# Questions put to an antibody against a HicB family antitoxin

What stands out on this target, a type II toxin-antitoxin system HicB family antitoxin from Bacteroidales? An aspartate does, sitting in an acidic stretch where the antibody gathers positive charge.

Target sequence: MDRASKNVHFEGKWEGANKQVEVKLSLIIFEDSGSQVVYCPALDVYGYGVTEKEALDSFKVCLGEFLKYTLNKGTLHSEMAKMGWTIRKKKFTPPLFSKLLKINEDFSDIFNNHNFKKIDQNINIPILA

Starting antibody Fv, heavy and light chains: VH: EVQLQQSGAELVKPGASVKLSCTASGFITHIYYIHWVKQRPEQGLEWIGRILMGLKLARYDPKFQGKATITADTSSNSAYLQVSSLTSEDTAVYYCARSLSPGSPFDYWGQGTSVTVSS VL: DIQMTQTTSSLSASLGDRVTISCRASQDISSSDNWYQQKPDGTVKLLIYYTKHLQSGVPSRFSGSGSGTDYSLTISNLEQEDVATYFCQQSDYRPATFGGGTKLEIK

This is the structural model for those sequences.
Amino acid sequence: MDRASKNVHFEGKWEGANKQVEVKLSLIIFEDSGSQVVYCPALDVYGYGVTEKEALDSFKVCLGEFLKYTLNKGTLHSEMAKMGWTIRKKKFTPPLFSKLLKINEDFSDIFNNHNFKKIDQNINIPILA
Amino acid sequence: EVQLQQSGAELVKPGASVKLSCTASGFITHIYYIHWVKQRPEQGLEWIGRILMGLKLARYDPKFQGKATITADTSSNSAYLQVSSLTSEDTAVYYCARSLSPGSPFDYWGQGTSVTVSS
Amino acid sequence: DIQMTQTTSSLSASLGDRVTISCRASQDISSSDNWYQQKPDGTVKLLIYYTKHLQSGVPSRFSGSGSGTDYSLTISNLEQEDVATYFCQQSDYRPATFGGGTKLEIK
């Protein structure tokens, strides 16, 4: 099992958010054009680098940017809903892998055309009251 | 500040190809999509396709498949649109625009590049 | 593909008027309606995203509304700088599609 550093937690402070939900999400890791790529299909966020660690670090930065941008725009929940999340009150249910294959063409292309490994990561998602 | 700077106007002959550029600044380019949009004179906006800058994954409207090629160069923070086998139907202004995800609004646009195909 | 229809192709109004531009989607777009302004010089800017959210730097006289298949952009207190063509766009699923545009002129 290729999950040696599975307890890596993404860190960040979110302006305007008083609460967070921790969700376990799948990341896929693959090589593309000489770079390592870390991709979260549930949030459609990428990172890349020369090594897996660099790609994961890049992913953490990009995840932070995505969450900050969408929180500041007030669009986080609508973006997540478009990505297949079910959001009910304070319960955030990520899309199943099988649903992602149907609705996310970029993920489907990666899934079908690349060798990849999958890891699970705990991700903190801010909640607006 | 977020900017998308497009290359200058083009006057080209039928049958040739043209390659337009869109250079990004003021944001983390590899997490954004760059879209290309065509506007013929006195017409509406037509989506040509998009590229995810970091993965260089391009997707096209089927009617531009084979006509348009979208590429990216992360070292120069630039996306490119090549339009081949030019005809008078390709005379248009071509815009680049960004979005955070495939379903997000195009929050910033380039200034547009005018392409004129004349015999 | 989801078709976006703006049945009014041009519209003429007076300074200070309240103007509403309509847009209809061929199917439910889950409030993923966006509005763009194209000035006569060709400059394009995002005005409204996800039906009702105002883009940074856009005057508050612009507003959006709608749900399901029916959406609209409203300009209150029309000003000379509002002379432009306005496009709706759905961004729910790919490909993103635009309405045909509504050209706004001032009498």

Residues are numbered sequentially along each chain. The aspartate is target Asp106. In the starting model, heavy-chain Arg50 and Arg59 form salt bridges with it, and heavy-chain Tyr33 adds a hydrogen bond. Target Glu105 and Asp109 extend the acidity. Elsewhere the site changes character: target Lys73 and Lys82 are positive, while Phe66 and Tyr69 offer aromatic surface.

How are the answers below known? Both the structures and the verdicts come from computation; no binding has been measured. Each mutant is compared with the incumbent, the best design so far, and replaces it only if predicted to be better.

## 1. Heavy-chain S101L + P105E

What if two CDR-H3 residues change, Ser101 to leucine and Pro105 to glutamate?

The pair is predicted to be advantageous, and the mutant becomes the incumbent. Ser101 had a hydrogen bond to target Glu79; Leu101 instead lies against Phe66, Glu79 and Met83. Pro105 did little, whereas Glu105 hydrogen-bonds to target Tyr69 and forms a salt bridge with Lys73, despite sitting near the like-charged Glu79. Opposite charge at Lys73 probably helps, but the two mutations are not separated. Hydrogen bonds from heavy-chain Tyr33 to Asp106 and Ser104 to Glu79 disappear.

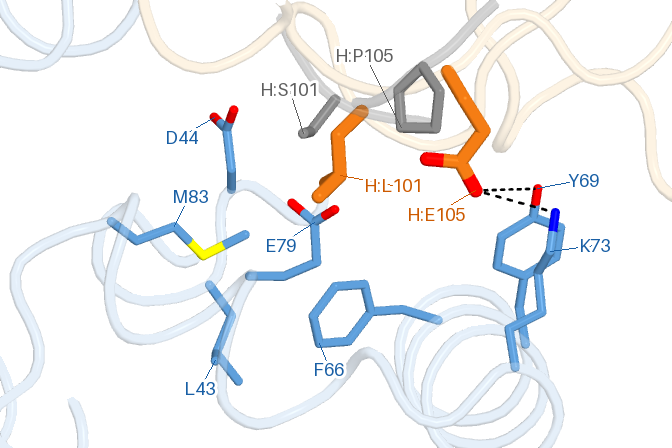
Heavy-chain S101L + P105E, with the old side chains gray, the new ones orange and target residues, including Phe66, Tyr69, Lys73, Glu79 and Met83, blue. Only one of the repeated predictions is pictured each time, with dashes for its possible hydrogen bonds; the text goes by what most predictions agree on, which may be fewer bonds.

## 2. Light-chain H53K

What does lysine do in place of His53 in CDR-L2?

The mutation is predicted to strengthen binding, and it is carried forward. His53 only grazes target Lys73 and Gly74. Lys53 hydrogen-bonds to the backbone of Gly74 and rests against Thr75. A longer, polar side chain probably suits this spot, and since nothing else changes, the gain belongs to this mutation. Nearby, light-chain Tyr50 also gains contact with Thr75 and Glu79.

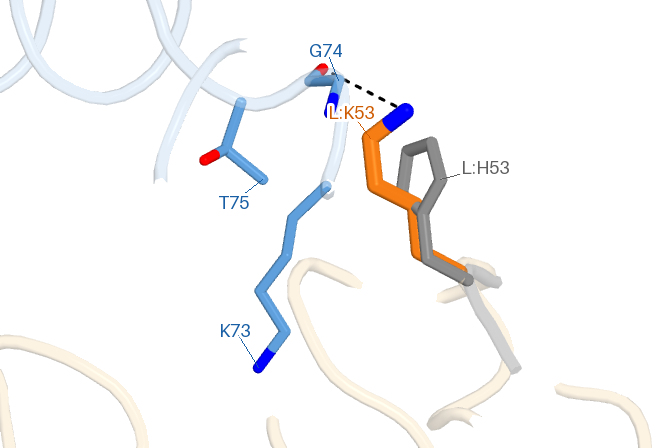
Light-chain H53K beside target Lys73, Gly74 and Thr75.

## 3. Heavy-chain L101Y + light-chain Y50K

Can Leu101 in CDR-H3 become tyrosine while Tyr50 in CDR-L2 becomes lysine?

This mutant is predicted to bind worse, so the incumbent stays. Tyr101 still meets target Phe66 and Glu79, adding Thr70 and a hydrogen bond to Glu79, but it loses Met83. Light-chain Tyr50 had touched Thr75, Ser78 and Glu79 and hydrogen-bonded to Glu79 and Lys82; Lys50 offers a salt bridge with Glu79 while sitting near the like-charged Lys82. Losing the tyrosine's broad contact may be the cost, though the blame cannot be divided.

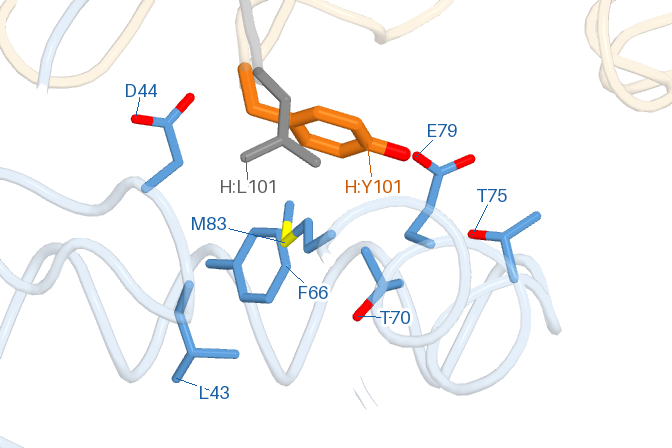
Heavy-chain L101Y, with target Phe66, Thr70, Glu79 and Met83 among the residues drawn.

## 4. Heavy-chain Y33L + L100F

What if Tyr33 in CDR-H1 becomes leucine and Leu100 in CDR-H3 becomes phenylalanine?

The modelled interface deteriorates, and the incumbent is kept. Tyr33 has only a light touch on target Tyr46 by now, and Leu33 has none. Phe100 meets the same Phe66 and Tyr69 that Leu100 did. Heavy-chain Leu57 even gains contact with Asp106, and light-chain Arg94 a salt bridge with Glu105. The contacts therefore do not explain the decline.

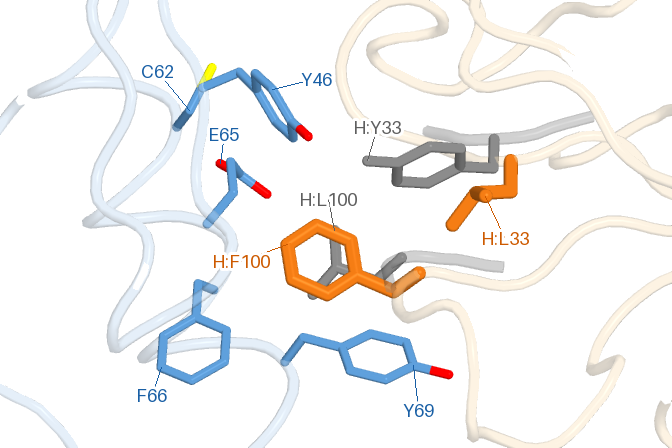
Heavy-chain Y33L + L100F, with target Tyr46, Cys62, Glu65, Phe66 and Tyr69.

## 5. Heavy-chain L101T + E105S

Would smaller, uncharged polar residues serve at CDR-H3 positions 101 and 105?

Together they are predicted to weaken binding, and the incumbent survives. Thr101 hydrogen-bonds to target Glu79 and still touches Met83, but gives up Phe66. Ser105 reaches nothing, where Glu105 had a hydrogen bond to Tyr69 and a salt bridge with Lys73. Serine is short and uncharged, so it probably cannot replace that bridge; how much each mutation costs remains open.

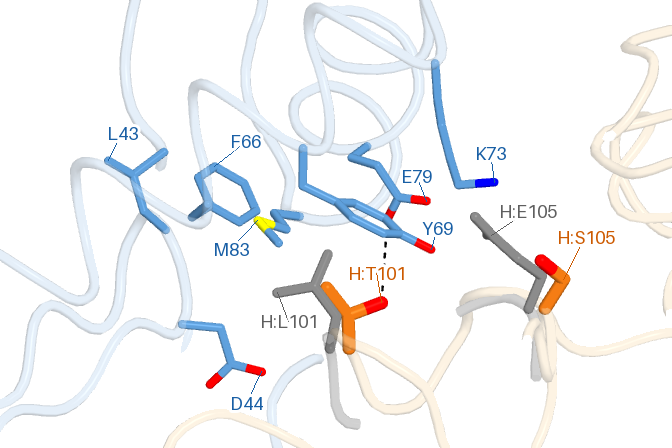
Heavy-chain L101T + E105S, with target Phe66, Tyr69, Lys73, Glu79 and Met83 among the residues drawn.

## 6. Heavy-chain Y33D + light-chain Y49R

What follows when Tyr33 in CDR-H1 becomes aspartate and Tyr49 in the light-chain framework becomes arginine?

The combination is predicted to be severely damaging, and the incumbent stands. The model no longer settles on a reliable placement, so the new contacts cannot be read. Before, Tyr33 lay lightly near target Tyr46, while Tyr49 hydrogen-bonded to the backbone of Lys73 and touched Lys73 and Thr75. Arginine would bring positive charge towards Lys73, a plausible problem, but neither mutation is tested alone.

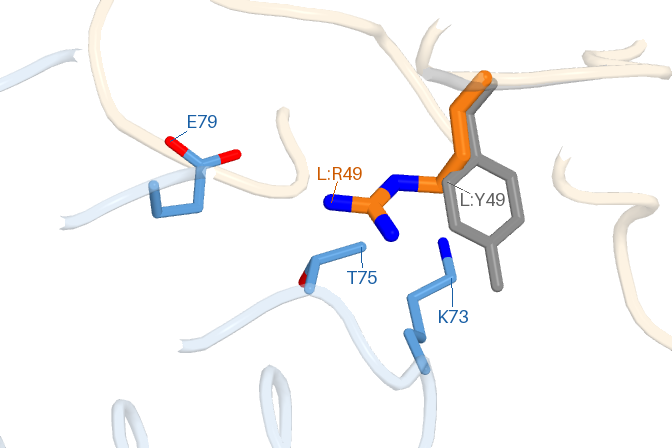
Light-chain Y49R laid onto the earlier design's pose, beside target Lys73, Thr75 and Glu79.

## 7. Heavy-chain G54I + S104A

Is there anything to gain from isoleucine at Gly54 in CDR-H2 and alanine at Ser104 in CDR-H3?

The pair is predicted to be tolerated, with no real change, so the incumbent remains. Ile54 settles against target Tyr48, which Gly54 scarcely met. Ala104, like Ser104, has only marginal contact with Glu79 and Lys82. Meanwhile heavy-chain His30 loses its own contact with Tyr48, so one nonpolar contact may simply be traded for another.

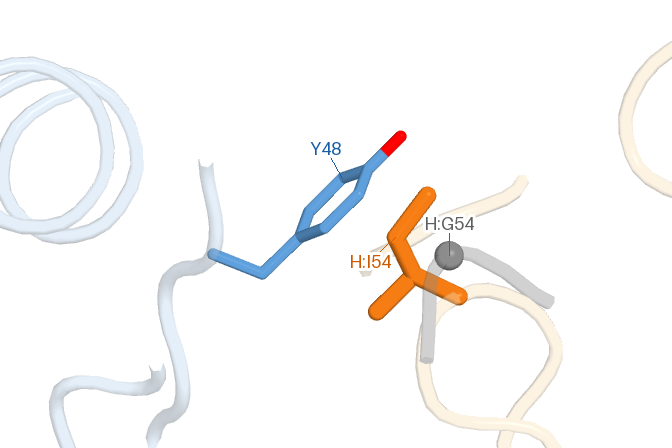
Heavy-chain G54I beside target Tyr48.

## 8. Heavy-chain L55V + L57R

What if CDR-H2 swaps Leu55 for valine and Leu57 for arginine?

The modelled interface improves, and this mutant becomes the incumbent. Val55 stays against target Val37 and Tyr46 but releases Tyr48. The larger shift is at 57: leucine was only marginally near Asp32, while Arg57 forms salt bridges with Asp32 and Asp109. Positive charge facing two aspartates is the likely benefit, although the mutations arrive together.

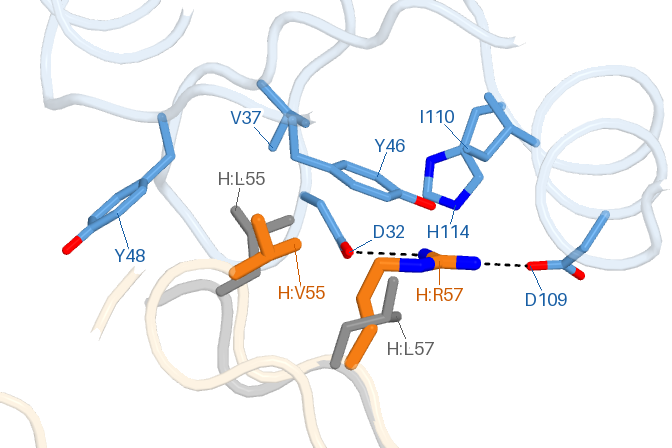
Heavy-chain L55V + L57R, with target Asp32, Val37, Tyr46, Tyr48 and Asp109 among the residues drawn.

## 9. Heavy-chain R59Y + light-chain Y93K + R94Q

Can the antibody give up Arg59 in CDR-H2 for tyrosine, with light-chain Tyr93 becoming lysine and Arg94 glutamine in CDR-L3?

It is predicted to bind worse for the exchange, and the incumbent holds. Tyr59 hydrogen-bonds to target Glu105 and touches it, but the salt bridge from Arg59 to Asp106 is gone. Gln94 grazes Glu105, where Arg94 had a salt bridge. Position 93 meets no target residue before or after. Removing two positive charges from an acidic area probably hurts, in proportions that are not resolved.

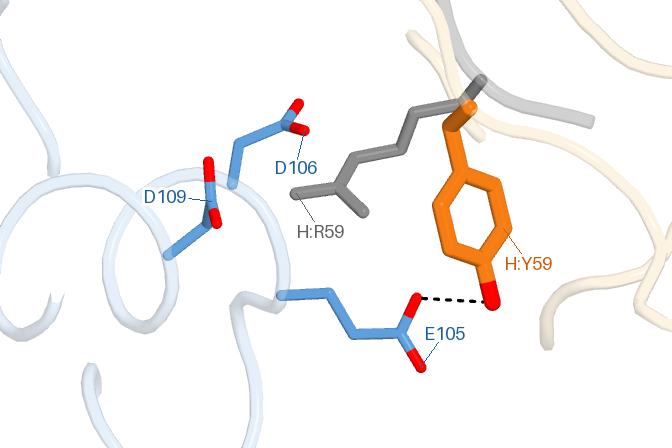
Heavy-chain R59Y beside target Glu105, Asp106 and Asp109.

## 10. Light-chain K53Y

Could an aromatic residue replace Lys53 in CDR-L2?

Predicted binding weakens, so the lysine stays. Lys53 hydrogen-bonds to the backbone of target Gly74 and touches Thr75; Tyr53 makes no lasting contact with the target. The bulky ring probably does not substitute for a flexible, charged chain here. As the only mutation, it carries the whole predicted loss.

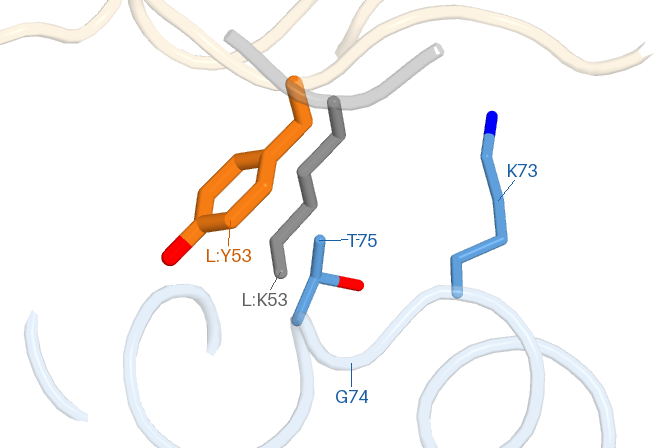
Light-chain K53Y beside target Lys73, Gly74 and Thr75.

## 11. Heavy-chain L101Q + light-chain Y50F

What if Leu101 in CDR-H3 becomes glutamine and Tyr50 in CDR-L2 loses its hydroxyl by becoming phenylalanine?

Little changes: the mutant is predicted to be tolerated, and the incumbent remains. Gln101 still meets target Phe66 but drops Glu79 and Met83. Phe50 touches the same Thr75, Ser78, Glu79 and Lys82 as Tyr50, without the hydrogen bonds to Glu79 and Lys82. The retained aromatic ring may account for much of the tolerance.

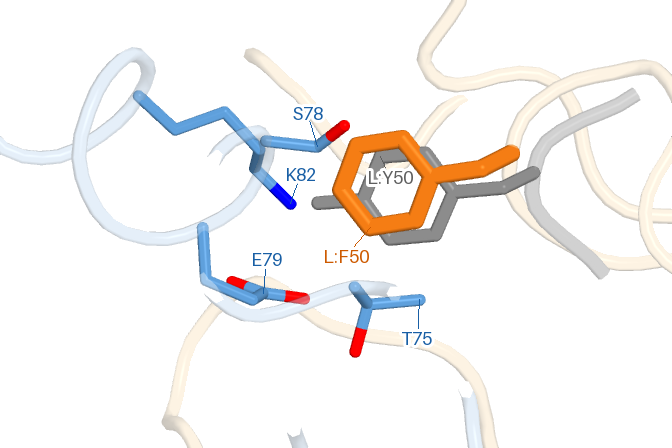
Light-chain Y50F beside target Thr75, Ser78, Glu79 and Lys82.

## 12. Heavy-chain R57F + light-chain K53R

Does phenylalanine work at Arg57 in CDR-H2, alongside arginine for Lys53 in CDR-L2?

The two are predicted to be damaging together, and the incumbent stays in place. Phe57 meets target Phe30, Asp32, Tyr46 and Ile110, but loses the salt bridges with Asp32 and Asp109. Arg53 preserves the hydrogen bond to the Gly74 backbone and touches Gly74 and Thr75, while light-chain Tyr50 loses Thr75 and Glu79. An uncharged ring probably cannot replace arginine's pairing with the acids, though Arg53 may contribute too.

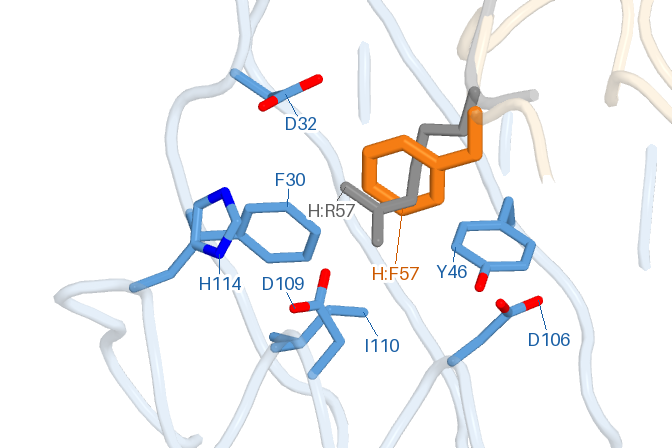
Heavy-chain R57F, with target Phe30, Asp32, Tyr46, Asp109 and Ile110 among the residues drawn.

## 13. Heavy-chain P102K + light-chain Q55E + D92L

What do three mutations do at once: lysine for Pro102 in CDR-H3, glutamate for Gln55 in CDR-L2 and leucine for Asp92 in CDR-L3?

The trio is predicted to strengthen binding and becomes the incumbent. Pro102 merely touched target Asp44; Lys102 adds salt bridges with Asp44 and Asp106 and a hydrogen bond to Asn104. Glu55 turns a hydrogen bond with Lys73 into a salt bridge. Leu92 lies against Lys82, which Asp92 scarcely met, while the backbone hydrogen bond from light-chain Ser91 to Lys82 is lost. New opposite-charge pairs are a likely reason, but no single mutation earns the credit.

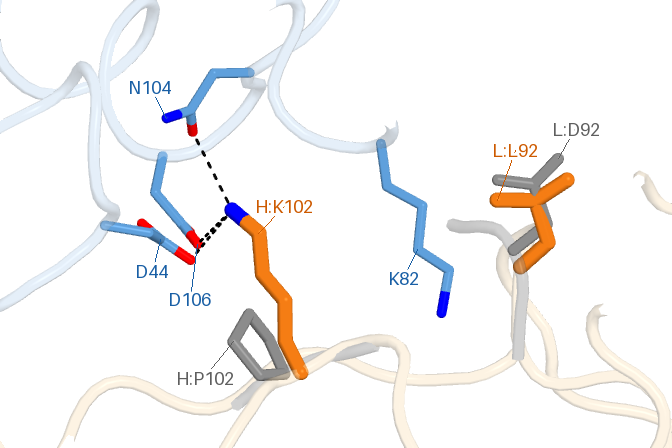
Heavy-chain P102K and light-chain D92L, with target Asp44, Lys82, Asn104 and Asp106.

## 14. Heavy-chain A58I + G103L

What if two small residues grow, Ala58 in CDR-H2 to isoleucine and Gly103 in CDR-H3 to leucine?

This mutant is predicted to bind better, and it replaces the incumbent. Neither side chain supplies an obvious reason: position 58 meets no target residue before or after, and position 103 hydrogen-bonds to target Lys82 through its backbone in both cases. Around them, heavy-chain Val55 regains Tyr48, Arg57 gains Tyr46 and Ile110, and Leu101 loses Met83. How the mutations might cause these shifts is not clear.

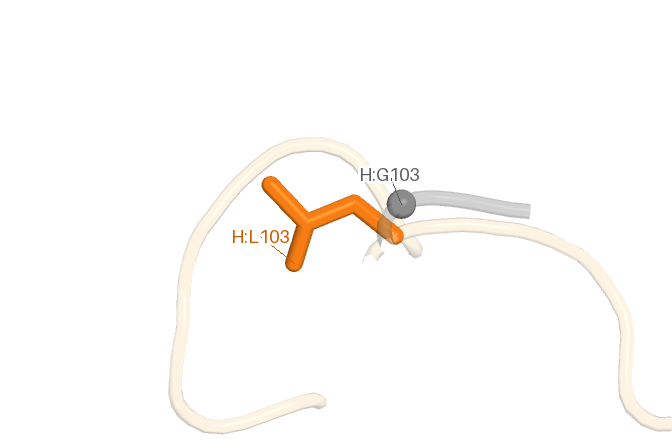
Heavy-chain G103L, with no target residue close enough to be drawn.

## 15. Heavy-chain R59G + L100W + light-chain Y50R

Can glycine replace Arg59 in CDR-H2 while Leu100 in CDR-H3 becomes tryptophan and Tyr50 in CDR-L2 becomes arginine?

Binding is predicted to be far worse, and the incumbent is retained. Gly59 touches nothing, abandoning salt bridges with target Glu105 and Asp106. Trp100 reaches Glu65, Phe66 and Tyr69, where Leu100 met only Tyr69. Arg50 loses Ser78 and sits near the like-charged Lys82. Heavy-chain Arg57 picks up a salt bridge with Asp106, evidently not enough. Losing the charge at 59 is a likely contributor, not an isolated cause.

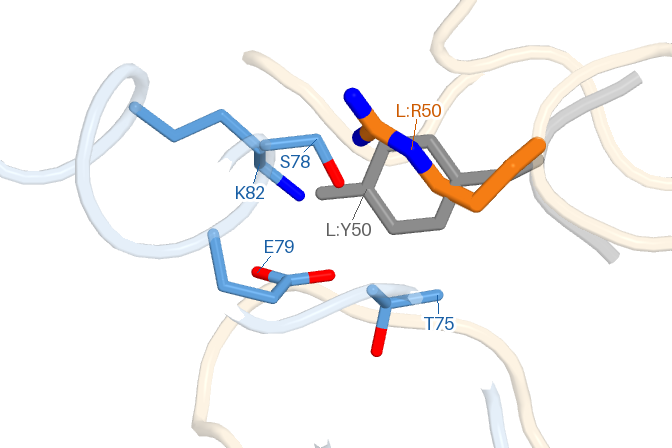
Light-chain Y50R beside target Thr75, Ser78, Glu79 and Lys82.

## 16. Heavy-chain I28T + Y32Q

How much do Ile28 and Tyr32 in CDR-H1 matter if they become threonine and glutamine?

Hardly at all, by this prediction: the mutant is tolerated and the incumbent stays. Thr28 has only a faint contact with target Glu65, weaker than that of Ile28. Tyr32 was marginal to Tyr69, and Gln32 reaches nothing. Heavy-chain Ile31 moves from Glu65 to Tyr46, Gly47 and Tyr48, which may offset the losses, while Lys102 gives up its side contact with Asp44.

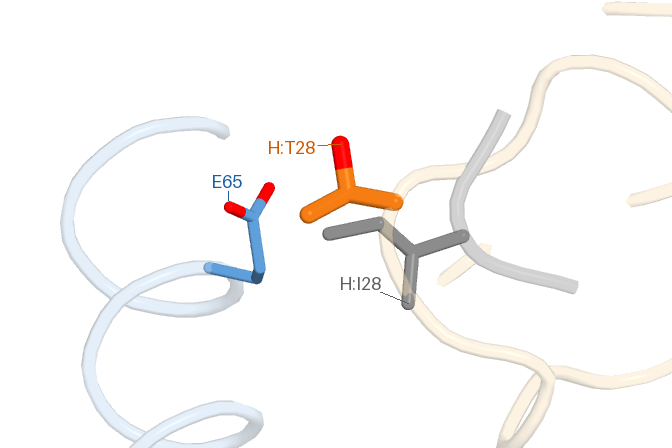
Heavy-chain I28T beside target Glu65.

## 17. Heavy-chain H30F + light-chain Y50K

What if His30 in CDR-H1 becomes phenylalanine and Tyr50 in CDR-L2 becomes lysine?

The result is predicted to be neutral, so the incumbent is unchanged. Phe30 stays on target Tyr48 and adds Cys62. Lys50 exchanges contact with Ser78 for a salt bridge with Glu79, again near the like-charged Lys82. Tyr50 now has less contact to lose than it had in mutant 3, which may be why lysine is tolerated here. Heavy-chain Arg57 also gains a salt bridge with Asp106.

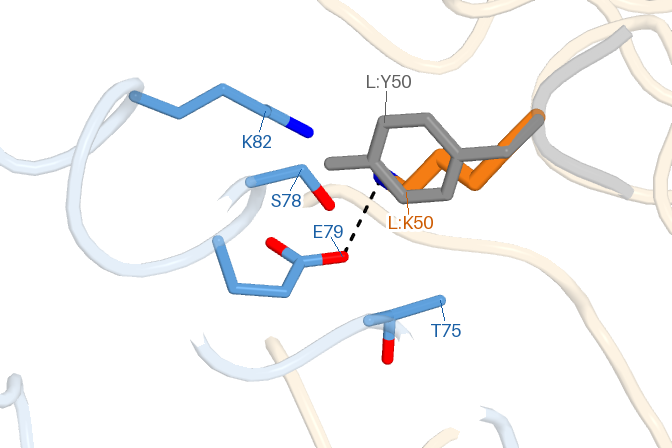
Light-chain Y50K beside target Thr75, Ser78, Glu79 and Lys82.

## Which design comes out best?

Mutant 14 does, carrying every mutation accepted along the way. It is predicted to bind far better than the starting antibody, with a confidently modelled interface.

Best design, heavy and light chains: VH: EVQLQQSGAELVKPGASVKLSCTASGFITHIYYIHWVKQRPEQGLEWIGRILMGVKRIRYDPKFQGKATITADTSSNSAYLQVSSLTSEDTAVYYCARSLLKLSEFDYWGQGTSVTVSS VL: DIQMTQTTSSLSASLGDRVTISCRASQDISSSDNWYQQKPDGTVKLLIYYTKKLESGVPSRFSGSGSGTDYSLTISNLEQEDVATYFCQQSLYRPATFGGGTKLEIK

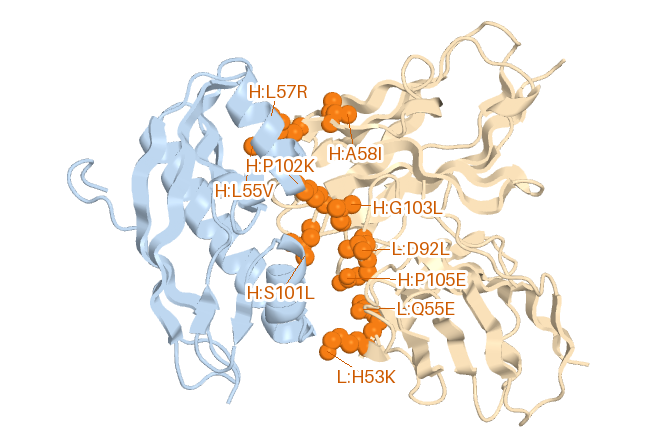
The whole final complex, with the target pale blue, the binder pale orange and the side chains that differ from the start shown as orange spheres.

## What does this target want from a binder?

Above all, the predictions favor positive charge against the acidic surface. Heavy-chain Arg57 faces target Asp32 and Asp109, while Arg59 faces Glu105 and Asp106. Every replacement tried at these two positions sits in a weaker mutant, though always with company. Arg50, never varied, also pairs with Asp106, Lys102 bridges Asp44 and Asp106, and light-chain Arg94 pairs with Glu105.

Near target Lys73 the preference reverses. Light-chain Glu55 supplies negative charge, and framework Tyr49 is best left alone, since arginine there belongs to a mutant predicted to fail badly. Light-chain Lys53 has the cleanest support: gaining it helps and losing it to tyrosine hurts, each as a single mutation.

Where does nonpolar surface belong? Heavy-chain Leu101 suits the area around Phe66; tyrosine and threonine appear in weaker mutants, glutamine in a neutral one. Leu100 also remains the safer choice, as larger aromatic rings there bring no predicted gain. Val55 covers Val37, Tyr46 and Tyr48. At light-chain 50, tyrosine or phenylalanine looks safe, lysine gives mixed results, and arginine near Lys82 is best avoided, with its individual cost unknown.

What should a designer distrust? Added contact alone. Phe57 and Trp100 both touch more kinds of target residue, yet sit in weaker mutants that also lose salt bridges. The predictions favor matching charge first, then filling nonpolar surface.